The target is a putative DNA-binding, helix-turn-helix domain protein from Caulobacteraceae: MLTPEAQRAGRGLLSWGVRELAAHAGVAWTTVSQFENGRPMRESTAAKIVAAFEANGVELISGDDRTGAVLTYARRRG

The starting antibody Fv, with its heavy chain (HC) and light chain (LC) each numbered sequentially: VH: QVQLQESGPELVKPGASVKISCKASGYTFTIDNMSWVKQSNGKSLEWIGIILPRSGRTNYNQKFKGKATLTVDQASSTAYMQLNSLTSEDSAVYYCVRQEVFPNQIYYWGQGTTLTVSS VL: DIVLTQSPSSIYASLGERVTLTCKASQDIFNLLNWFQQKPGKSPKTLIYRASKLADGVPSRFSGGGSGQDYSLTISSLEFEDIGIYYCLQNVATTSTFGGGTRLEIK

Predicted complex (target, then binder):
């Protein structure tokens, strides 16, 4: 389940602003912003957000007592 | 260094199906994504779709929904594209393309598979 | 649905000339723009990634620039081996798109 905290964490891992996440997910940027401000998000829209993170190496973590994001990334180049 | 090896050229009849393979090596297959590209008439490049090998999740260009099916075999580090109900318009060169994830997001191209659909 | 418009469609230039190709996106693509070169009879090869970064083994006469919706590829001094077709691609959206290509030929 997507949480605002996990979304912010995922954006932070990728250095994405709200508008950049929205572009990657194909959703309105206001939807991204409003969700982070406590408004609910439809499951179909949340699935697009999750898919955008997954395509960029970020796995979102959800549980009863925790939430977050983990980045798996390619070897860095100098 | 060769990282993507596509299957060889195909000559097929209209109405048939074909499955093109793309063997990956030299990187962790489940980290980067695999996309497929059609090149027609030696110029036009069209993105067909992408598969995320970790989850098997796919996303297709609307034009190719129903035409192309993307799969992976993680154990053999191989991506596949099946093309169905072939017509002469499907004659093209097909590339697999490794897309690196964060931070560089560099594209690496296979050598191409020529598909000829001939009646 | 991000459209990339490349211009010009063809360039005829002399050896040693400075050549600039452009790629305009229909919306901000956050520098997630790639440039590819396809020499005759070969598969495409990445020249530039993330708008401005040179891929390994690419000569320093190639450079990429721009931001937002407007991007460019420059060859500072054209060489004979640079003949081919140049494509841009965006990978911001879940459906990546290519520009139509720019054919580069020597006069």

All structures and outcomes here are computed, and none has been confirmed by experiment.

Round 1 puts leucine in place of HC Phe102 and histidine in place of LC Ala93. The predicted annotation for the pair is strongly affinity-reducing. HC Phe102, in CDR-H3, rests against target Leu71 and Tyr73, while LC Ala93, in CDR-L3, only grazes target Ala23 and His24. The mutant cannot be placed reliably, so there are no new contacts to explain the drop.

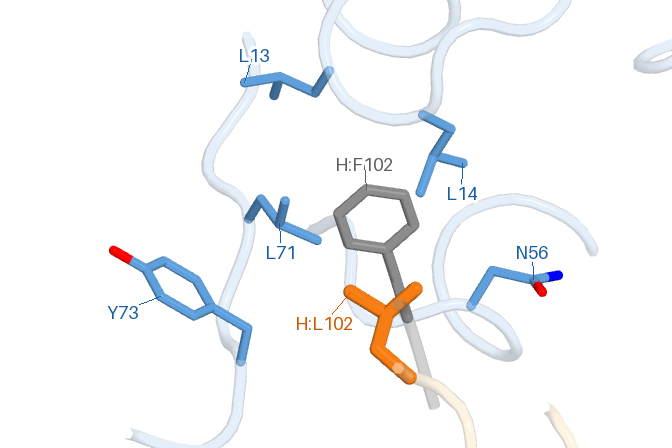
Leucine in place of HC Phe102 near target Leu14, Leu71 and Tyr73, with the old side chain gray, the new one orange and target residues blue. Each close-up shows one of several predicted models, with close polar atoms joined by dashes; the text goes by what most predictions agree on, which may be fewer bonds.

Round 2 has glutamate in place of HC Phe102 and alanine in place of LC Asp56, which together are expected to weaken the complex. HC Glu102 trades target Leu71 and Tyr73 for Leu14 and Asn56, and its backbone hydrogen-bonds to target Arg75. LC position 56, in CDR-L2, has no lasting contact either way. The antibody shifts, gaining backbone hydrogen bonds from CDR-L3 but losing LC Val92's bond and LC Phe30's hold on target Arg19 and Glu20. A carboxylate may be a poor match for the nonpolar patch the ring covered.

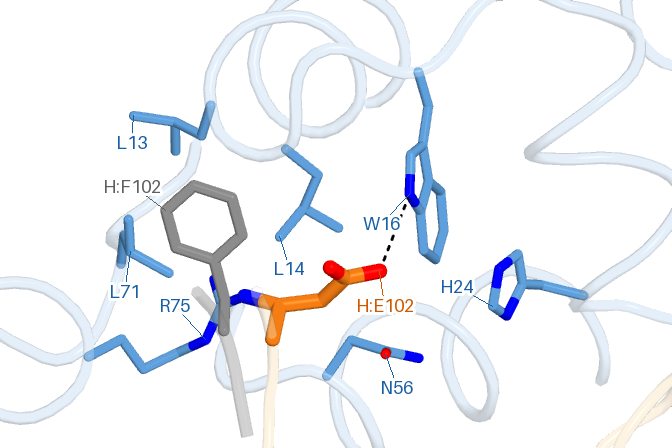
Glutamate in place of HC Phe102, with target Leu14, Asn56, Leu71 and Arg75.

In round 3, isoleucine in place of HC Val101 and serine in place of HC Pro103 lower predicted binding. The valine lies against target Asn56, and the proline makes no consistent contact. Removing a proline could loosen CDR-H3, but the mutant's position is too uncertain to blame either mutation.

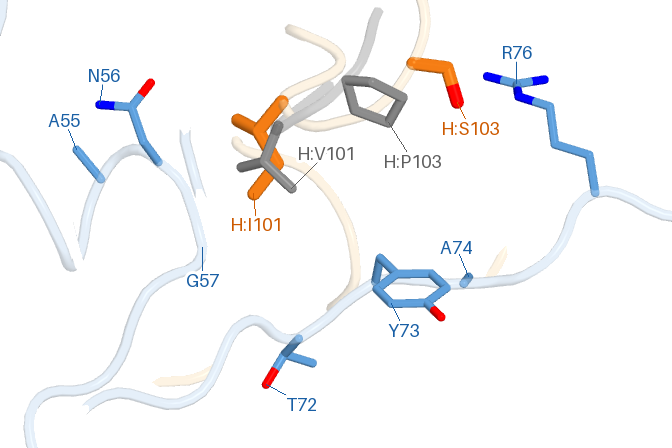
Isoleucine in place of HC Val101 and serine in place of HC Pro103, near target Asn56, Gly57 and Tyr73.

Round 4 tests leucine in place of HC Phe102 alone, and the prediction is affinity-reducing. Again no dependable binding mode emerges. Leucine is still hydrophobic, so the loss suggests that the broad, flat ring suits target Leu71 and Tyr73 better than a branched chain does. The drop is smaller than in round 1, hinting that the LC histidine added a cost.

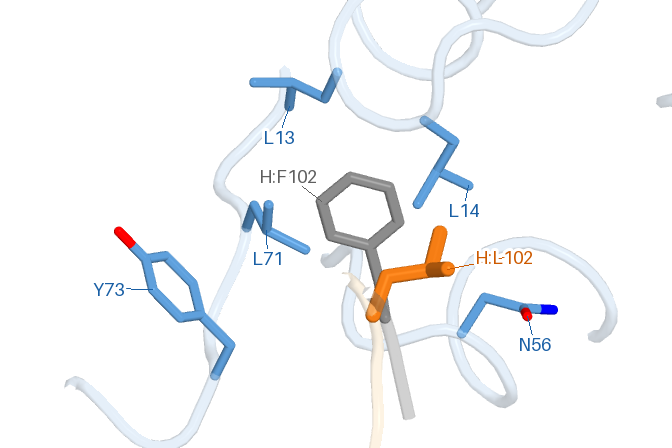
Leucine in place of HC Phe102, beside target Leu13, Leu14, Leu71 and Tyr73.

In round 5, arginine in place of HC Val101 is expected to leave the complex about as stable as before. The longer side chain leaves target Asn56 for Thr72, Tyr73 and Ala74, hydrogen-bonding to the Tyr73 backbone. Elsewhere, HC Glu100 forms a salt bridge with target Arg77, and HC Pro103 and Ile106 meet the target's arginine-rich tail. The extra contacts bring no clear gain, so the valine stays.

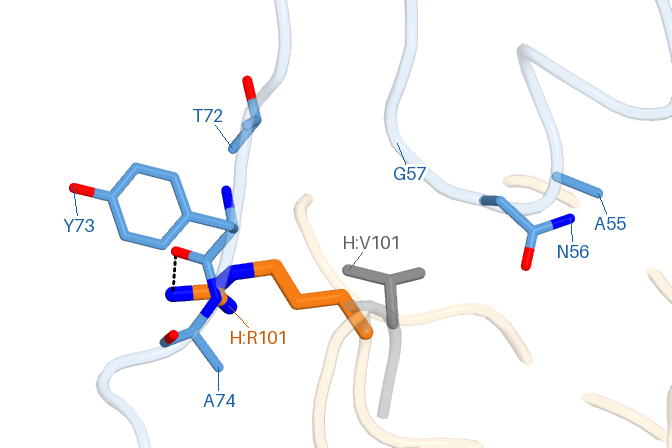
Arginine in place of HC Val101, with target Asn56, Thr72, Tyr73 and Ala74.

With proline in place of HC Leu52 in round 6, modelled binding falls. This CDR-H2 leucine covers target Glu54 and Ala55 on a helix, whereas proline reaches only Glu54. The shorter reach probably matters, and proline may also constrain the loop.

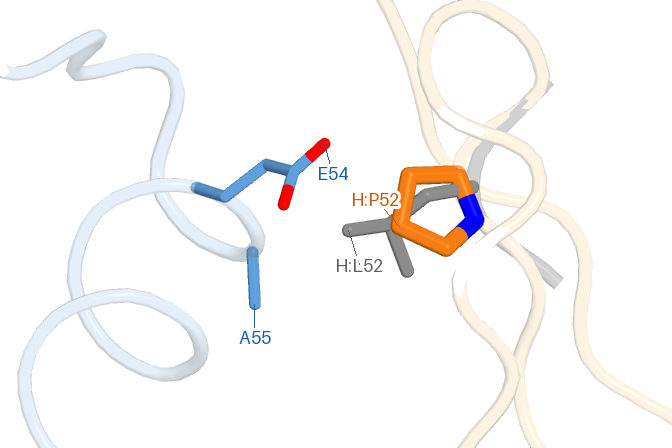
Proline in place of HC Leu52, next to target Glu54 and Ala55.

Round 7 introduces tryptophan in place of LC Leu32, with a computed annotation of affinity-enhancing. In CDR-L1, leucine simply leans on target His24. Tryptophan keeps that contact and adds hydrogen bonds to target Glu20 and His24. Its indole offers both a large face and an NH donor, which plausibly suits this polar stretch of helix. This becomes the best design so far, and later rounds build on it.

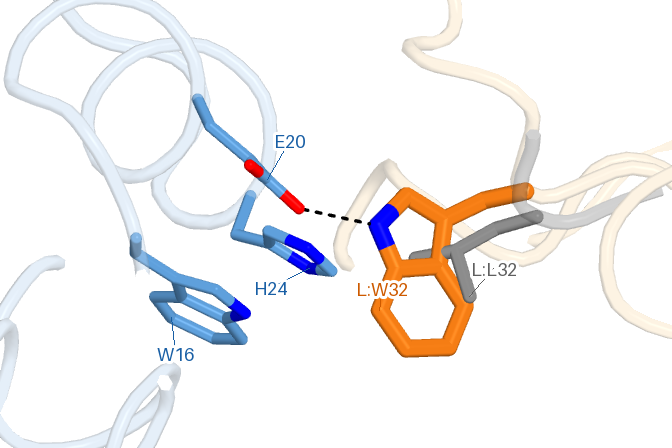
Tryptophan in place of LC Leu32, with target Trp16, Glu20 and His24.

For round 8, note that histidine in place of LC Asn91 is expected to leave binding essentially unchanged. Both side chains at this CDR-L3 position only brush target His24, so there seems little to gain or lose. The asparagine is retained.

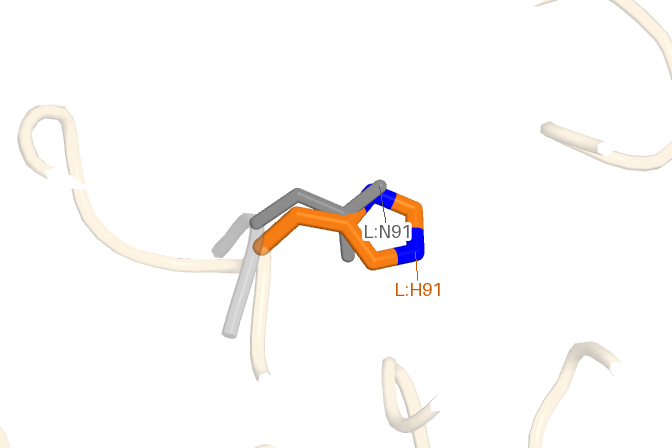
Histidine in place of LC Asn91, with no target residue close enough to be drawn.

Round 9 combines threonine in place of HC Arg57 with proline in place of LC Phe30, and predicted binding drops sharply. The CDR-H2 arginine forms a salt bridge with target Glu54, and the CDR-L1 phenylalanine lies across target Arg19, Glu20 and Ala23. Neither replacement stays in touch with the target. The antibody moves, bringing LC Trp32 against target Glu20 while HC Phe102 loses the contact with target Leu14 that it has in the best design so far. Two anchors go at once, so their costs cannot be separated.

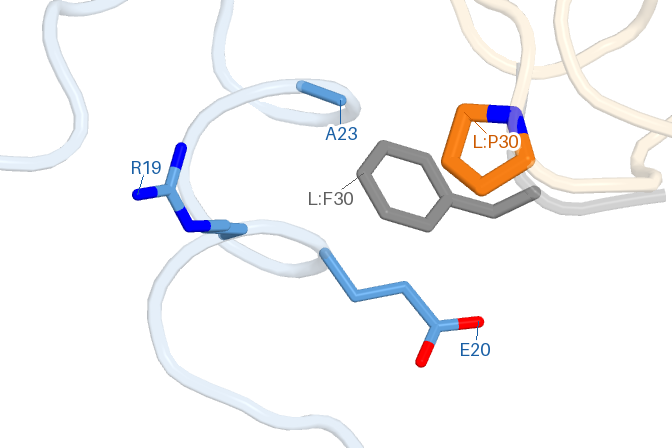
Proline in place of LC Phe30, near target Arg19, Glu20 and Ala23.

Round 10 puts tryptophan in place of LC Phe30, which is predicted to be affinity-neutral. The larger ring still covers target Arg19 and Glu20 but gives up Ala23. Either aromatic appears able to lie along these long side chains, and phenylalanine stays.

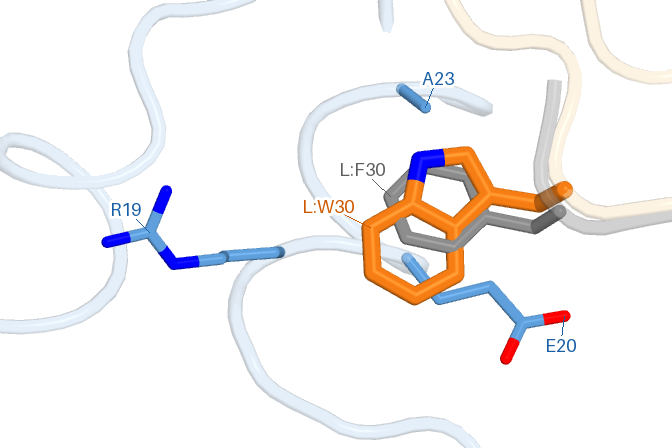
Tryptophan in place of LC Phe30, with target Arg19, Glu20 and Ala23.

In round 11, asparagine in place of HC Val101 and arginine in place of HC Phe102 are expected to weaken the complex. The asparagine exchanges valine's packing against target Asn56 and Gly57 for a hydrogen bond to the target Thr72 backbone. The arginine keeps target Leu14 but loses Leu71 and Tyr73, and HC Ile31 also slips off Tyr73. One new hydrogen bond apparently cannot repay that much lost packing.

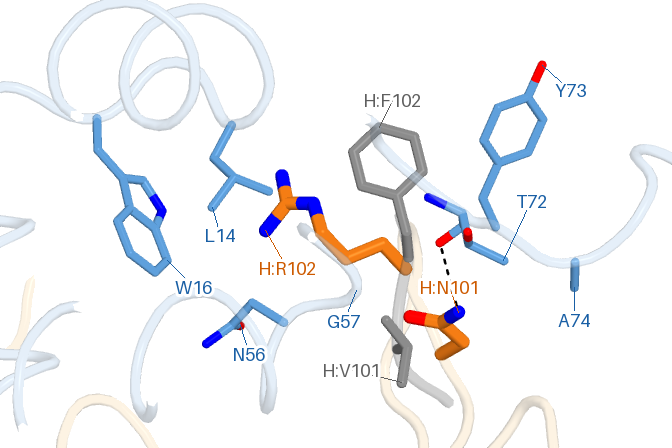
Asparagine in place of HC Val101 and arginine in place of HC Phe102, with target Leu14, Asn56, Thr72 and Tyr73.

Round 12 brings phenylalanine in place of HC Arg57 and tyrosine in place of LC Asn91. Here computed binding goes down. The phenylalanine touches target Ala51 but cannot replace the salt bridge to Glu54, and the tyrosine remains marginal at target His24. A new backbone hydrogen bond between HC Phe102 and target Ala74 does not make up the difference. The lost charge pair is the likelier cause, though it is not tested alone.

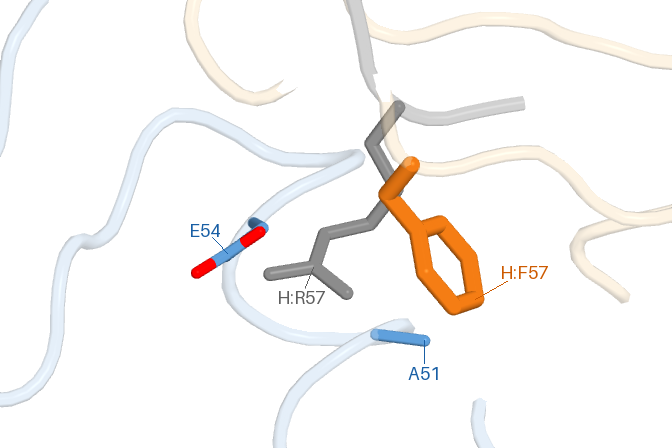
Phenylalanine in place of HC Arg57, beside target Ala51 and Glu54.

Round 13 changes CDR-H1, with serine in place of HC Ile31 and arginine in place of HC Asn33. The predicted effect is strongly affinity-reducing. Serine keeps target Tyr73 and Ala74 but loses Thr72. Arginine rests on target Ala55 without the hydrogen bond that asparagine makes to its backbone. HC Phe102 also loses target Leu14, and LC Trp32 its hydrogen bond to target His24, suggesting that the disturbance spreads across the interface.

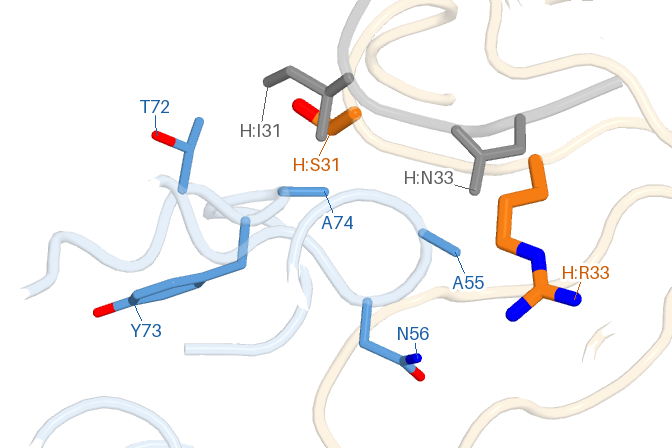
Serine in place of HC Ile31 and arginine in place of HC Asn33, with target Ala55, Thr72, Tyr73 and Ala74.

In round 14, leucine in place of HC Phe102 and arginine in place of LC Val92 are expected to weaken the complex greatly. The ring normally contacts target Leu14, Leu71 and Tyr73, while the valine sits against target Ala23 and His24 and hydrogen-bonds to His24 through its backbone. No trustworthy arrangement is found for the mutant. Leucine is already unfavorable alone, so the arginine's share is unclear.

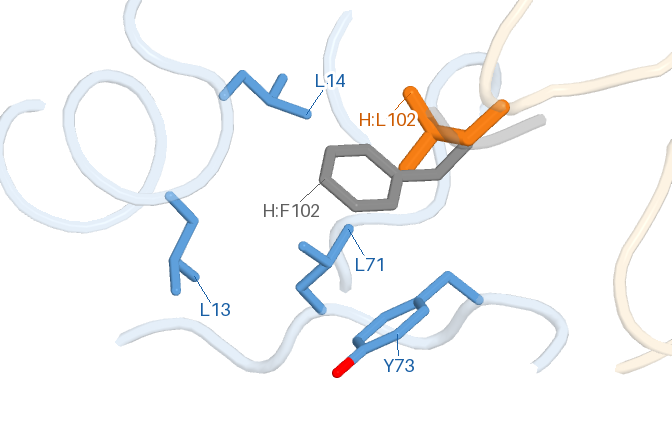
Leucine in place of HC Phe102, near target Leu14, Leu71 and Tyr73.

Round 15 pairs leucine in place of HC Ile31 with arginine in place of HC Phe102, and modelled binding holds steady. Of their predecessors' contacts, the leucine keeps only target Ala74 and the arginine only target Tyr73. The contacts do not explain why this costs so little, but an aromatic at HC position 102 is evidently not essential in every context. Neither mutation is kept.

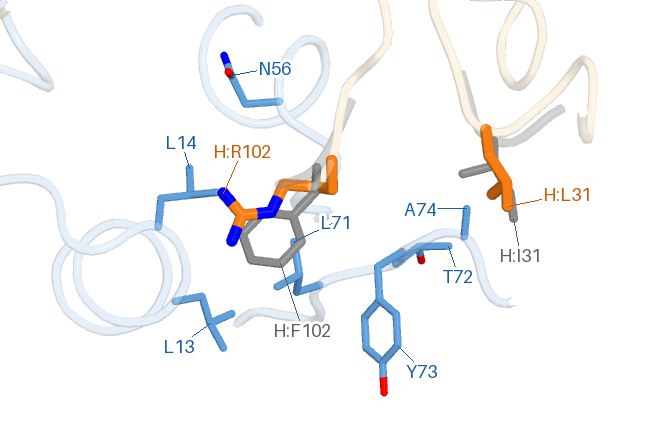
Leucine in place of HC Ile31 and arginine in place of HC Phe102, with target Leu71, Thr72, Tyr73 and Ala74.

Round 16 uses tyrosine in place of HC Phe102 and glutamine in place of LC Thr94. The predicted annotation is affinity-enhancing. Tyrosine preserves the ring's contacts with target Leu14, Leu71 and Tyr73. In CDR-L3, threonine's hydrogen bond to the target His24 backbone gives way to one from glutamine to the target Lys48 backbone, plus packing against target Ala51. The longer amide's reach to another helix may help, but either mutation could be responsible. Both join LC Trp32 in the best design so far.

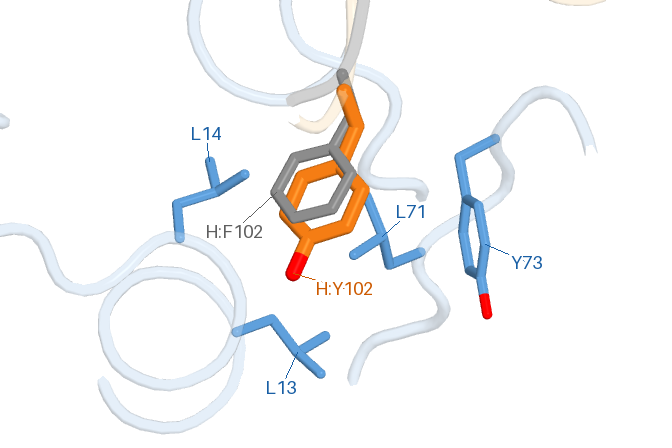
Tyrosine in place of HC Phe102, with target Leu13, Leu14, Leu71 and Tyr73.

In round 17, threonine in place of HC Val101 and methionine in place of LC Val92 are expected to weaken the complex. Threonine keeps target Asn56 but loses Gly57, while methionine retains valine's contacts with target Ala23 and His24, including the backbone hydrogen bond. Such small contact changes do not clearly account for the decline, and both valines stay.

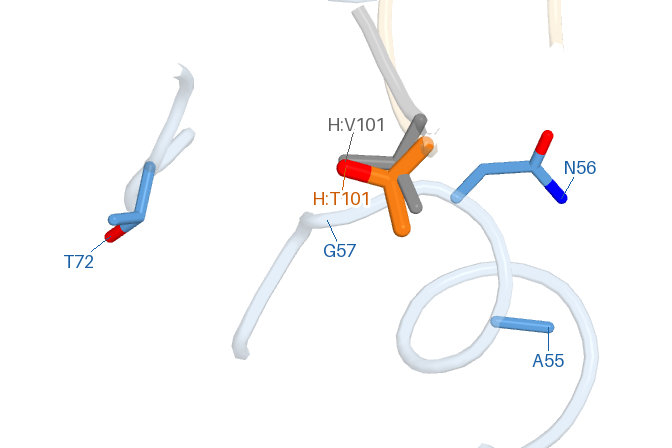
Threonine in place of HC Val101, near target Ala55, Asn56, Gly57 and Thr72.

The best design overall comes from round 16 and carries LC Trp32, LC Gln94 and HC Tyr102. It is predicted to bind far better than the starting antibody, with moderate confidence in the modelled interface.

Its sequence is: VH: QVQLQESGPELVKPGASVKISCKASGYTFTIDNMSWVKQSNGKSLEWIGIILPRSGRTNYNQKFKGKATLTVDQASSTAYMQLNSLTSEDSAVYYCVRQEVYPNQIYYWGQGTTLTVSS VL: DIVLTQSPSSIYASLGERVTLTCKASQDIFNWLNWFQQKPGKSPKTLIYRASKLADGVPSRFSGGGSGQDYSLTISSLEFEDIGIYYCLQNVAQTSTFGGGTRLEIK

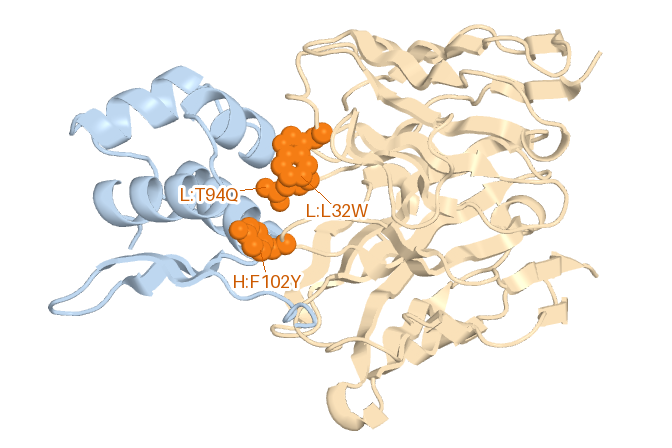
The final complex, with the target pale blue, the antibody pale orange and the side chains that differ from the start as orange spheres.

On the light chain, the predictions favor aromatics along the target helix bearing Arg19, Glu20, Ala23 and His24: phenylalanine or tryptophan at LC position 30, and a hydrogen-bonding tryptophan at LC position 32, the only gain traced to a single mutation. They also favor keeping LC Val92 against target Ala23 and His24, with LC Gln94 reaching target Lys48 and Ala51.

On the heavy chain, they favor an aromatic at position 102 over target Leu14, Leu71 and Tyr73, with HC Ile31 covering target Thr72 to Ala74. Around target Glu54 to Gly57, the preferred arrangement is HC Arg57 for the salt bridge, HC Asn33 and Gln105 for hydrogen bonds, and HC Leu52 and Val101 for packing, although arginine is tolerated at 101.

The predictions argue against leucine at HC position 102 and proline at HC position 52. From paired mutations, and so less firmly, they also discourage glutamate at HC position 102, proline at LC position 30, arginine at HC position 33 or LC position 92, and giving up the salt bridge to target Glu54.